A binder for this site on an Archaeoglobales acylphosphatase faced a surface of mixed chemistry. Where a helix ran beside a β-strand, small hydrocarbon side chains lay among acidic and basic ones. Covering such a surface strips water from nonpolar and charged groups alike, and any charge or hydrogen-bonding group that is buried needs a new partner.

The target sequence: MRVEVYVEGVVQGVGFRYFTQRIAKEIGIKGFVKNLADGRVYIVADGDEEQLDKFLSYIKKGSRSSIVRRVEVREIEESEKFENFNIRF

The starting nanobody: QVQLQESGGGSVQAGGSLKLSCAASGRSISKLDVGWFRQAPGQDREFVATIYRFFGTRYADSVKGRFTISRDNAKNTGYLQMNSLKPEDTAVYYCAADEAGHFGLPVKLTYWGQGTQVTVSS

Backbone model:
């Protein structure tokens, strides 16, 4: 299952992308994370339902220096194959 | 369209327990965020608990540790286990649901049941 995630809050410049990558690798989530120009963080996450539930529970909590105010999740079709979890621009 | 039907309300003495059920139809409950709200006479509707598809559970402070929200996907039914009930828990309890995928405030739930009465006597 693949989801796209928009994270809103104090989430840029606070180590949130590195936190996201670390958690994704620990759980086995594939995909990427990037900052958006509007101040949000965008994530594409590929995993089974149990992996995604665990991953998203960490995302809503956020990193020590971040403040996560809103999270939006949508299921999307698999079009790009991911072998790792990377930080993108 | 999602339809919700509450059941399991009734009268109980303080310290007692009740389990409310919320039967869903029109959509699989596994694809929904499900919540419980309550309204006592002359008061505004009050948030009780939510179980999210993706974000776990959330409870009002007034019920935390006493109430447990859950769901059974096979029965397409949500539940609210209410333990250590107090007279101030007396209210009409509403099941509510929404399409999953939104975490944050305010809690937005679009579909509502008709409610079930819970009465706790001292």
């Amino acid at each position: 299952m693949r989801v796209e995630v928009y994270v809103e809050g104090v989430v840029q410049g606070v180590g949130f992308r590195y936190f996201t990558q670390r958690i994704a690798k620990e759980i086995g989530i594939k995909g990427f994370v990037k900052n958006l120009a509007d101040g949000r963080v965008y994530i594409v996450a590929d995993g089974d339902e149990e992996q995604l539930d665990k991953f998203l529970s960490y995302i809503k909590k956020g990193s020590r220096s971040s403040i996560v105010r809103r999270v939006e999740v949508r299921e999307i079709e698999e079009s790009e194959k991911f072998e790792n979890f990377n930080i993108r621009f | 369209q999602v339809q919700l039907q509450e059941s399991g309300g009734g009268s109980v003495q303080a310290g007692g327990s009740l389990k409310l059920s919320c039967a869903a139809s029109g959509r699989s409950i596994s694809k929904l965020d499900v919540g419980w709200f309550r309204q006592a006479p002359g008061q505004d509707r009050e948030f009780v608990a939510t179980i999210y598809r993706f974000f776990g559970t959330r409870y009002a402070d007034s019920v935390k540790g006493r109430f447990t929200i859950s769901r059974d996907n096979a029965k397409n039914t949500g539940y609210l286990q209410m333990n250590s009930l107090k007279p101030e828990d007396t209210a009409v309890y509403y099941c509510a649901a929404d399409e999953a995928g939104h975490f944050g405030l305010p809690v937005k739930l679009t579909y509502w049941g008709q409610g079930t009465q819970v009465t706790v006597s001292s």

Residues were numbered sequentially along each chain, without an antibody numbering scheme. All structures and changes in binding came from a computational model judging predicted interfaces, and none was measured.

At the start, the binder's CDR2 laid F54 and F55 against the target's L56 and V73, while its CDR3 formed backbone hydrogen bonds with the target strand at V71 and V73. The binder's K31 and R53 paired with target glutamates. Each variant was compared with the template, the best design up to that point, and its substitutions were carried forward only if it improved on that design.

## Variant 1: F55Q

The binder's F55, in CDR2, rested on the target's L56, K60, V71 and V73 and made a backbone hydrogen bond to K60. F55Q left the nanobody a weaker binder in the prediction. The variant could not be placed reliably on the target. A polar amide was probably a poor substitute for a phenyl ring on a patch made largely of hydrocarbon.

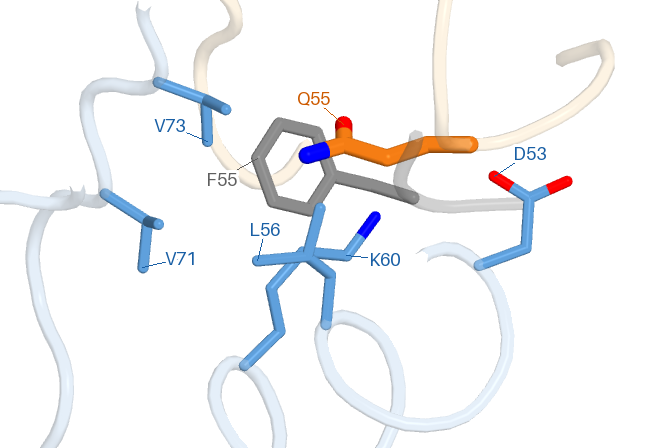
F55Q is shown near the target's L56, K60, V71 and V73, with the old side chain gray, the new one orange and target residues blue. Each close-up shows one of several predicted models, with close polar atoms joined by dashes; only those that persist from model to model count as bonds in the text.

## Variant 2: F54L

The neighboring F54 lay against the target's L56 and V73. The takeaway for F54L was that predicted binding deteriorated. Again no dependable binding geometry emerged. Leucine kept the nonpolar character, so the loss suggested that this position needed the reach or the flat face of an aromatic ring.

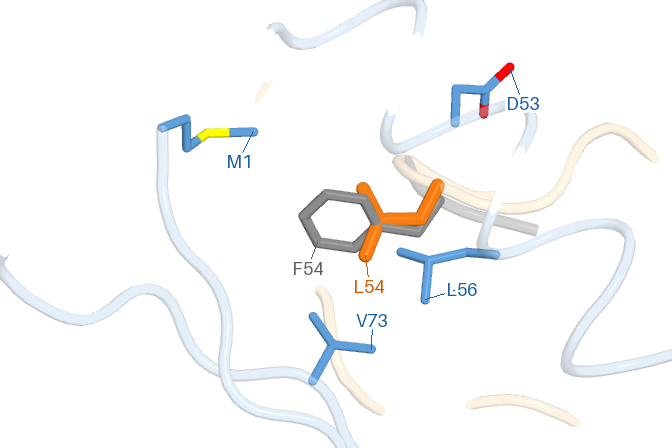
F54L is superposed near the target's M1, D53, L56 and V73.

## Variant 3: A100R

The binder's A100, in CDR3, had no lasting contact with the target. Predicted binding after A100R was stronger, and the variant became the template. The arginine formed a salt bridge with the target's E72 and lay along R74, despite their like charges. Elsewhere, the binder's F103 gained contact with the target's R70, and F55 lost its backbone hydrogen bond to K60. The long side chain apparently reached partners that alanine could not, and these outweighed any repulsion.

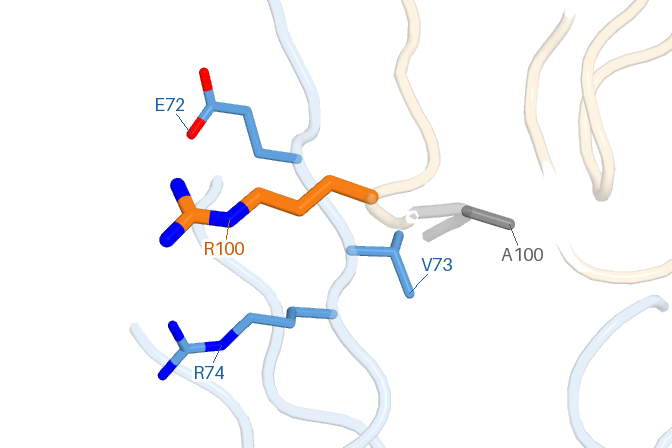
A100R is superposed beside the target's E72, V73 and R74.

## Variant 4: K108E

K108, later in the binder's CDR3, also made no steady contact. When it came to the charge reversal K108E, modelled binding got worse. The variant had no well-defined position on the target, and the contacts offered no explanation. An effect on the loop's shape or the binder's overall charge was possible.

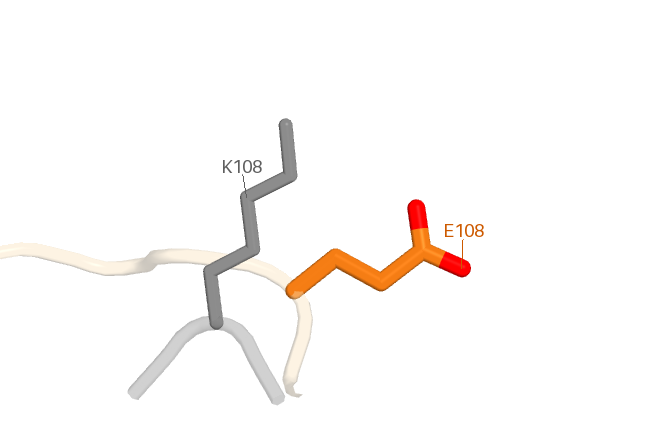
K108E is superposed on the template, with no target residue close enough to be drawn.

## Variant 5: R53I/P106V

The binder's R53, in CDR2, formed salt bridges with the target's E49 and E75, while P106, in CDR3, only grazed R70. R53I/P106V yielded a far looser binder in the model. No reliable complex was found. Isoleucine could not compensate the glutamates' charge, and replacing proline may have relaxed CDR3, but the paired change did not separate these effects.

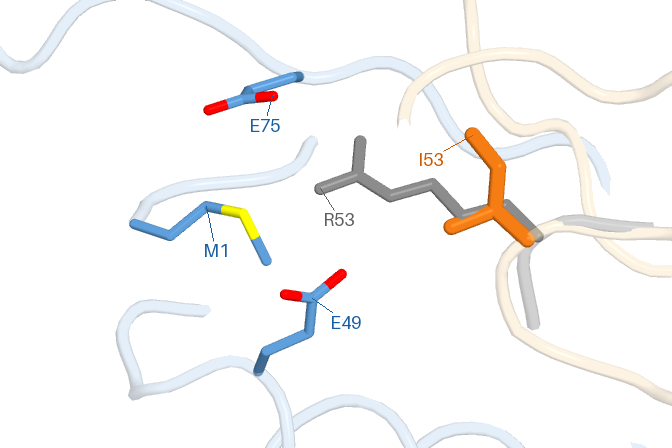
R53I is superposed near the target's M1, E49 and E75.

## Variant 6: F54W/F103Y

The template's F54 touched the target's L56 and V73. Its F103 lay against K60, R69, R70 and V71 and shared a backbone hydrogen bond with V71. F54W/F103Y left the nanobody a stronger predicted binder, and both substitutions were carried forward.

W54 kept the old contacts and spread onto the target's M1, E49, L52 and D53. Y103 retained K60, V71 and the hydrogen bond, but no longer lay against the arginines. The indole's wider coverage was a plausible source of the gain, consistent with the F54L result, although neither substitution was tested alone.

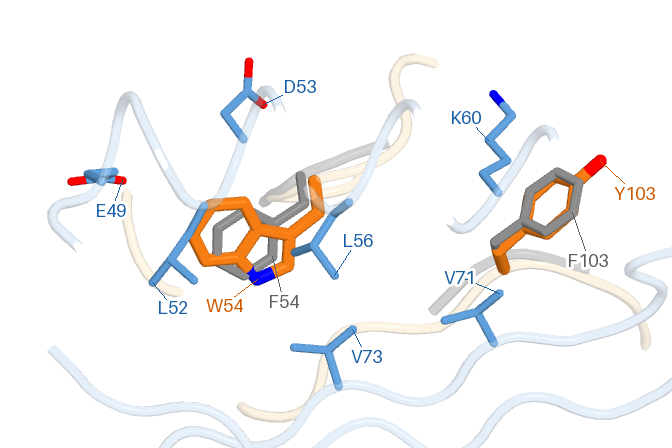
F54W and F103Y are shown with the target's E49, L52, D53, L56, K60, V71 and V73.

## Variant 7: G104K

The binder's G104, in CDR3, brushed the target's R69 and R70. For G104K, the upshot was that computed binding deteriorated. The lysine did settle against R69, but this brought a positive charge to an already basic stretch. Repulsion, or the loss of glycine's backbone freedom, may have cost more than the contact returned.

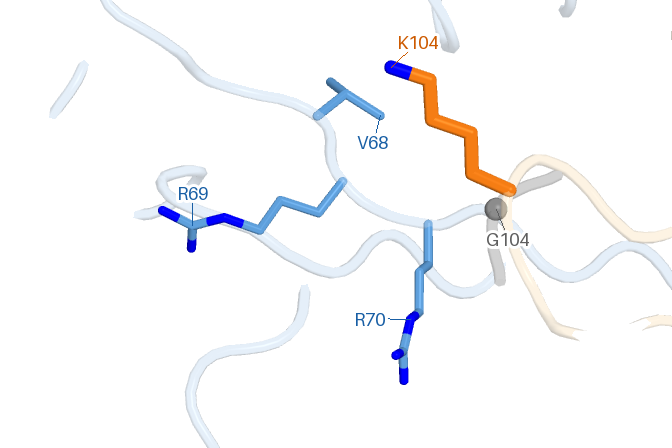
G104K is shown beside the target's V68, R69 and R70.

## Variant 8: F55G

The template's F55 still covered the target's L56, K60, V71 and V73. Predicted binding after F55G was much weaker. The model found no convincing placement for the variant. Removing the side chain presumably left the nonpolar patch uncovered and made CDR2 more flexible as well.

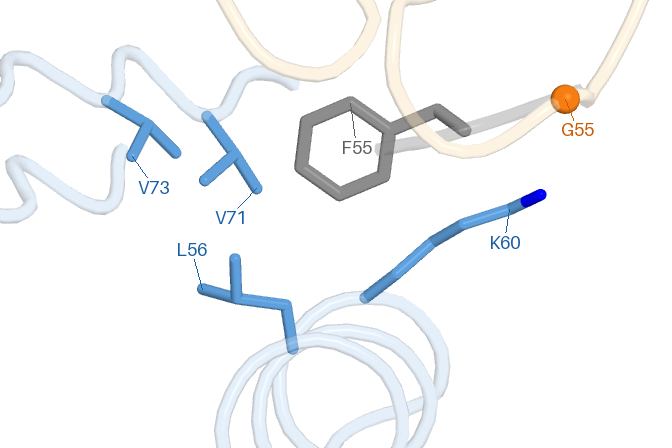
F55G is superposed near the target's L56, K60, V71 and V73.

## Variant 9: Y103P

The binder's Y103 leaned on the target's K60 and V71, with its backbone hydrogen-bonded to that of V71. With Y103P, modelled binding got far worse. No trustworthy pose remained. Proline lacks an amide hydrogen and restricts the backbone, so it probably disrupted the pairing with the target strand while also removing the aromatic contact.

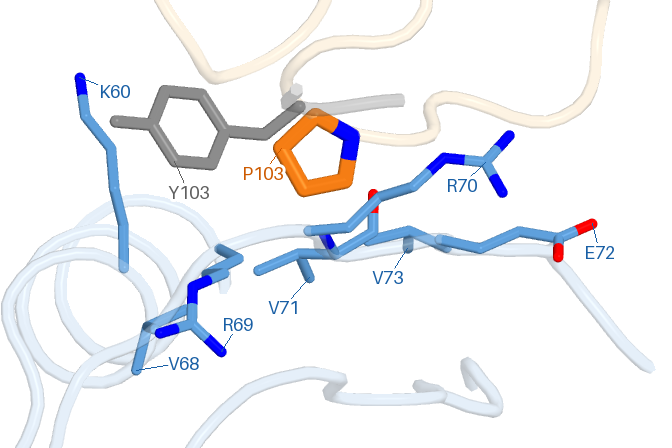
Y103P is superposed near the target's K60 and the stretch from V68 to V73.

## Variant 10: K31Y/G101Q

The binder's K31, in CDR1, formed a salt bridge with the target's E75, and G101, in CDR3, made a backbone hydrogen bond with V73. K31Y/G101Q yielded a binder predicted to be about equivalent to the template, which was retained. Y31 found no steady partner, while Q101 preserved the hydrogen bond. Unless opposing effects had cancelled, the K31 salt bridge contributed little and position 101 did not require glycine.

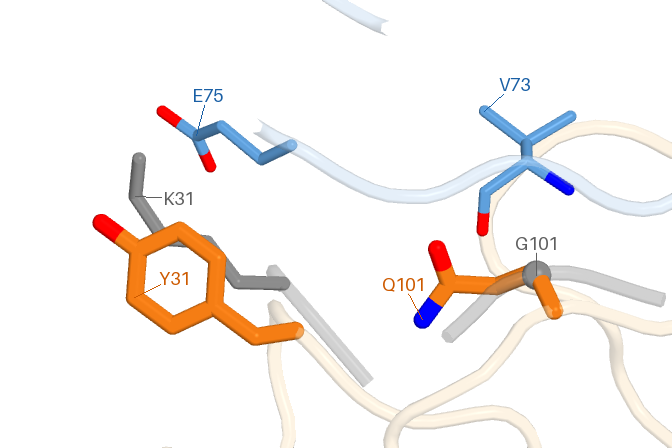
K31Y and G101Q are shown with the target's V73 and E75.

## Variant 11: F55E/G101R

In the template, F55 sat on the target's L56, K60, V71 and V73, and G101 paired with the backbone of V73. F55E/G101R left the nanobody a far weaker binder in the prediction.

The binder adopted a different pose, in which E55 barely reached K60 and R101 lay against the target's E49 and D53, forming salt bridges with them. These ion pairs apparently could not make up for the lost nonpolar packing and backbone bond. A carboxylate at 55 seemed ill suited to the patch, though its share of the loss was not isolated.

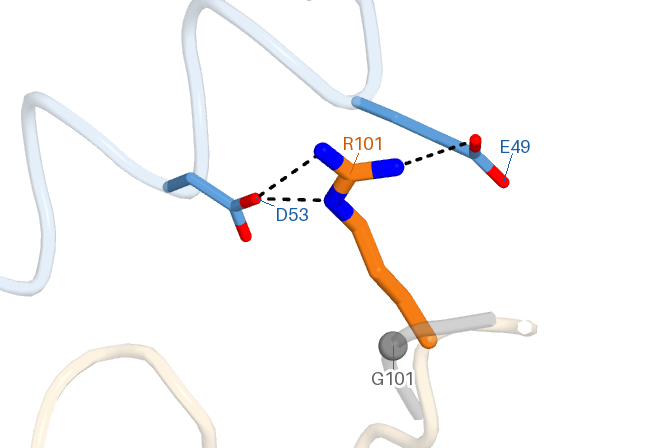
G101R is superposed beside the target's E49 and D53.

## Variant 12: F55Y

F55Y added a single hydroxyl to the binder ring that contacted the target's L56, K60, V71 and V73. The result was that predicted binding deteriorated sharply. The variant had no reliable docking position. Aromatic character alone was evidently insufficient, perhaps because the hydroxyl lacked room or a polar partner. Taken together, the variants at 55 suggested a close fit for a wholly nonpolar ring.

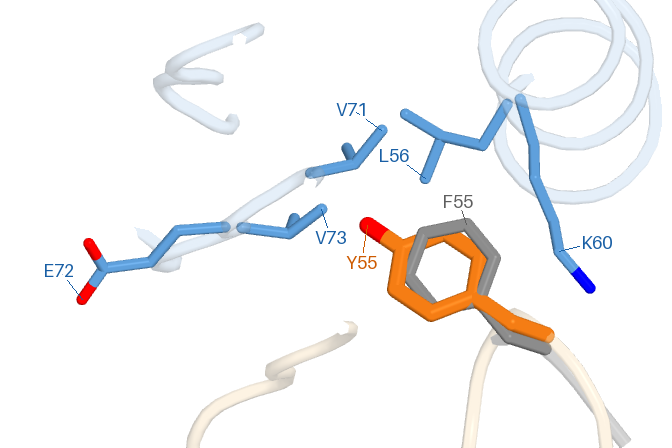
F55Y is shown near the target's L56, K60, V71, E72 and V73.

## Variant 13: G101Q/H102I

The binder's G101 was hydrogen-bonded to the backbone of the target's V73, and H102 rested on E72. Computed binding after G101Q/H102I was stronger, and the pair entered the template.

Q101 kept the backbone bond, and I102 contacted both R70 and E72. The binder's F55 regained its backbone hydrogen bond to K60, while R100 lost its salt bridge with E72. Isoleucine favors an extended backbone and can pack against the hydrocarbon stems of charged side chains, which may have helped. The earlier neutral result with G101Q pointed toward I102, but K31Y had accompanied it there, so the credit remained uncertain.

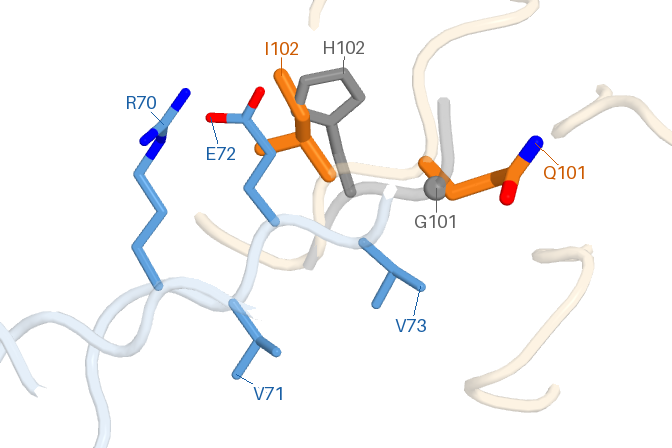
G101Q and H102I are shown along the target's R70, V71, E72 and V73.

## Variant 14: D33M

The binder's D33, in CDR1, had no persistent contact with the target. With D33M, predicted binding got much better, and this variant became the template.

M33 made no steady contact either, and the changes appeared elsewhere. The binder's W54 gained the target's V3 and a hydrogen bond to E49 while leaving L52, and R100 packed against E72. The salt bridge from K31 to E75 and the backbone bond from F55 to K60 were lost. The contacts did not explain so large a gain. Replacing a carboxylate with a flexible nonpolar group may have supported the binding loops from behind.

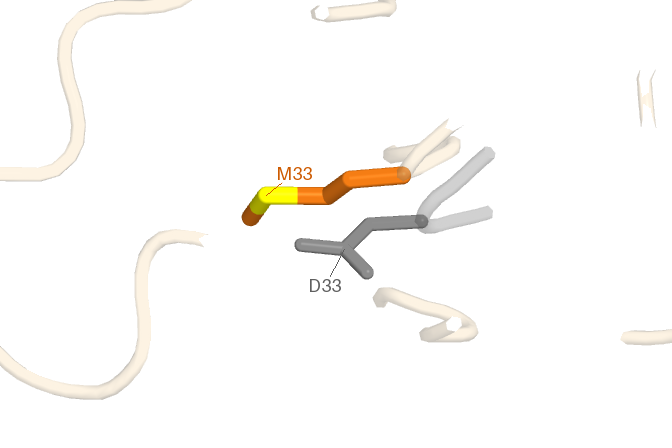
D33M is shown with no target residue close enough to be drawn.

## Variant 15: R100L

In this template, R100 lay against the target's E72 and R74 and again formed a salt bridge with E72, although it was near the like charges of R70 and R74. R100L yielded a looser binder in the model. Leucine kept the contact with R74, and the binder's I102 picked up E72, but the ion pair was gone. As with the original alanine, a neutral side chain seemed to offer less than arginine, even in these basic surroundings.

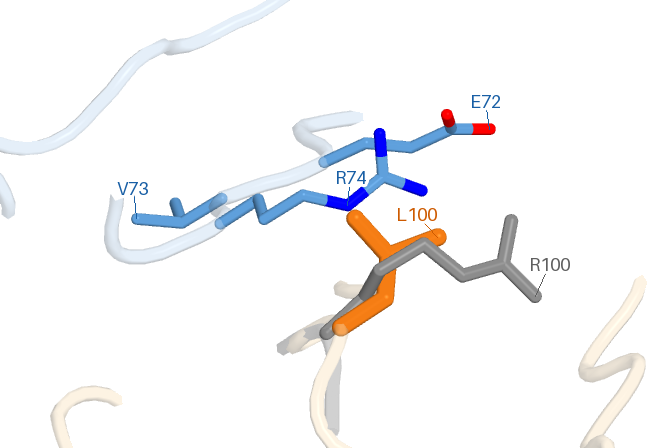
R100L is shown beside the target's E72, V73 and R74.

## Variant 16: W54L/Q101L

The binder's W54 covered the target's V3, E49, D53, L56 and V73 and was hydrogen-bonded to E49. Q101 packed against V73 and bonded to its backbone. W54L/Q101L left the nanobody a much weaker predicted binder. It could not be positioned with confidence. Leucine at 54 offered neither the indole's breadth nor its hydrogen-bond donor, and had already fared poorly alone, but Q101L could also have contributed.

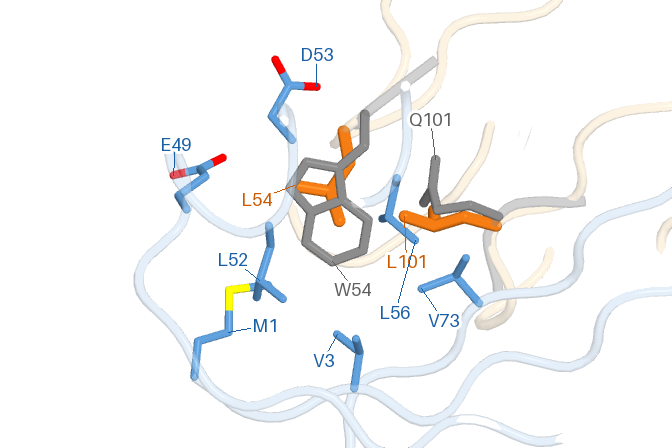
W54L and Q101L are superposed near the target's V3, E49, D53, L56 and V73.

## Variant 17: R27L/Q101V

The binder's R27, in CDR1, made only glancing contact with the target's E75, while Q101 held V73 through packing and a backbone hydrogen bond. For R27L/Q101V, the finding was that modelled binding deteriorated greatly.

L27 had no steady contact. V101 kept the hydrogen bond but not the packing, and the binder's P106 lost a backbone hydrogen bond to the target's R70. The branched valine may have shifted CDR3, or the loss of arginine may have reduced attraction to the acidic patch. The variant did not distinguish between these possibilities.

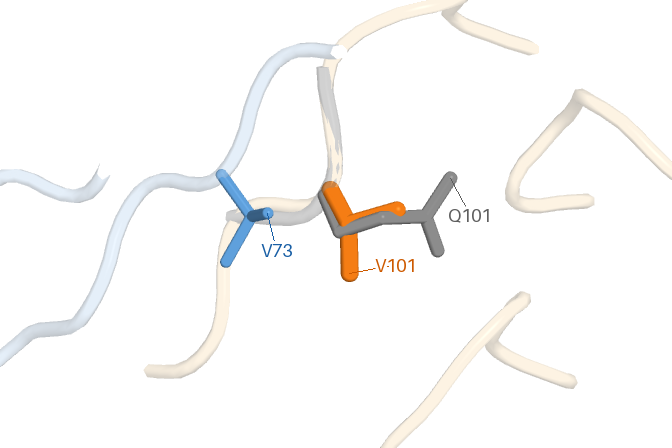
Q101V is shown next to the target's V73.

## Variant 18: Y103L

The binder's Y103 now packed against the target's K60 and remained hydrogen-bonded to the backbone of V71. Predicted binding after Y103L was about the same, and the template was kept. Leucine preserved both interactions. Set beside the proline result, this suggested that position 103 needed a backbone able to pair with the strand and some nonpolar bulk, but no aromatic ring.

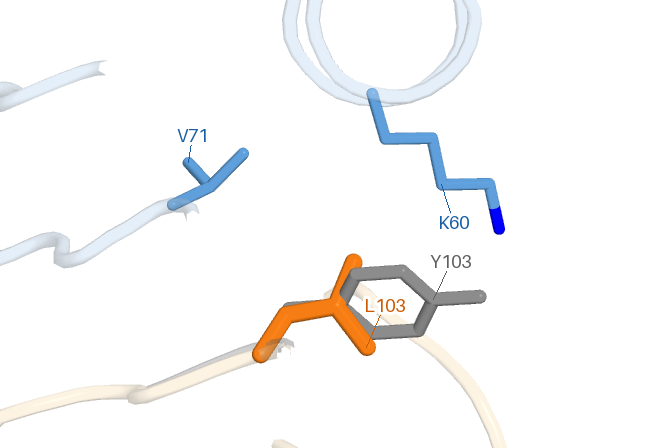
Y103L is shown beside the target's K60 and V71.

## The design and its site

The best design was variant 14, which carried D33M/F54W/A100R/G101Q/H102I/F103Y. It was predicted to bind far better than the starting nanobody, with a confidently modelled interface.

Its sequence: QVQLQESGGGSVQAGGSLKLSCAASGRSISKLMVGWFRQAPGQDREFVATIYRWFGTRYADSVKGRFTISRDNAKNTGYLQMNSLKPEDTAVYYCAADERQIYGLPVKLTYWGQGTQVTVSS

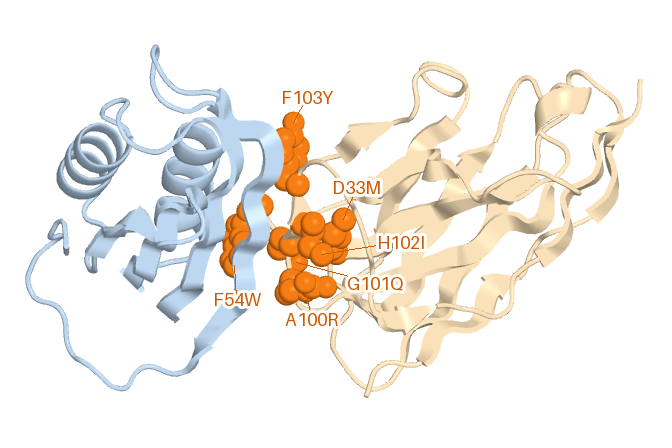
The whole final complex is shown with the target pale blue, the binder pale orange and the side chains that differ from the start as orange spheres.

The predictions favored an aromatic pair in CDR2 over the target's L56 and V73. Binder position 55 did best with phenylalanine, and even tyrosine was strongly disfavored. Position 54 suited a broad ring, with tryptophan also reaching the target's V3 and hydrogen-bonding to E49. In CDR3, the favored designs paired their backbone at 101 and 103 with the target's V73 and V71. Glycine or glutamine served at 101, and phenylalanine, tyrosine or leucine at 103.

Around this core, the predictions favored arginine at binder position 100, facing the target's E72. The best design also kept R53 against E49 and E75 and P106 against R70, and carried isoleucine at 102, though none of these was tested alone. Methionine at 33 was strongly favored without any steady contact of its own.

The changes to avoid, according to the predictions, were polar groups or glycine at 55, leucine at 54, proline at 103, lysine at 104 beside the target's arginines, and glutamate at 108. Arginine, leucine and valine at 101 appeared only in unfavorable pairs and remained suspect. Added charge was favored where it found a partner while leaving the nonpolar core and the strand pairing intact.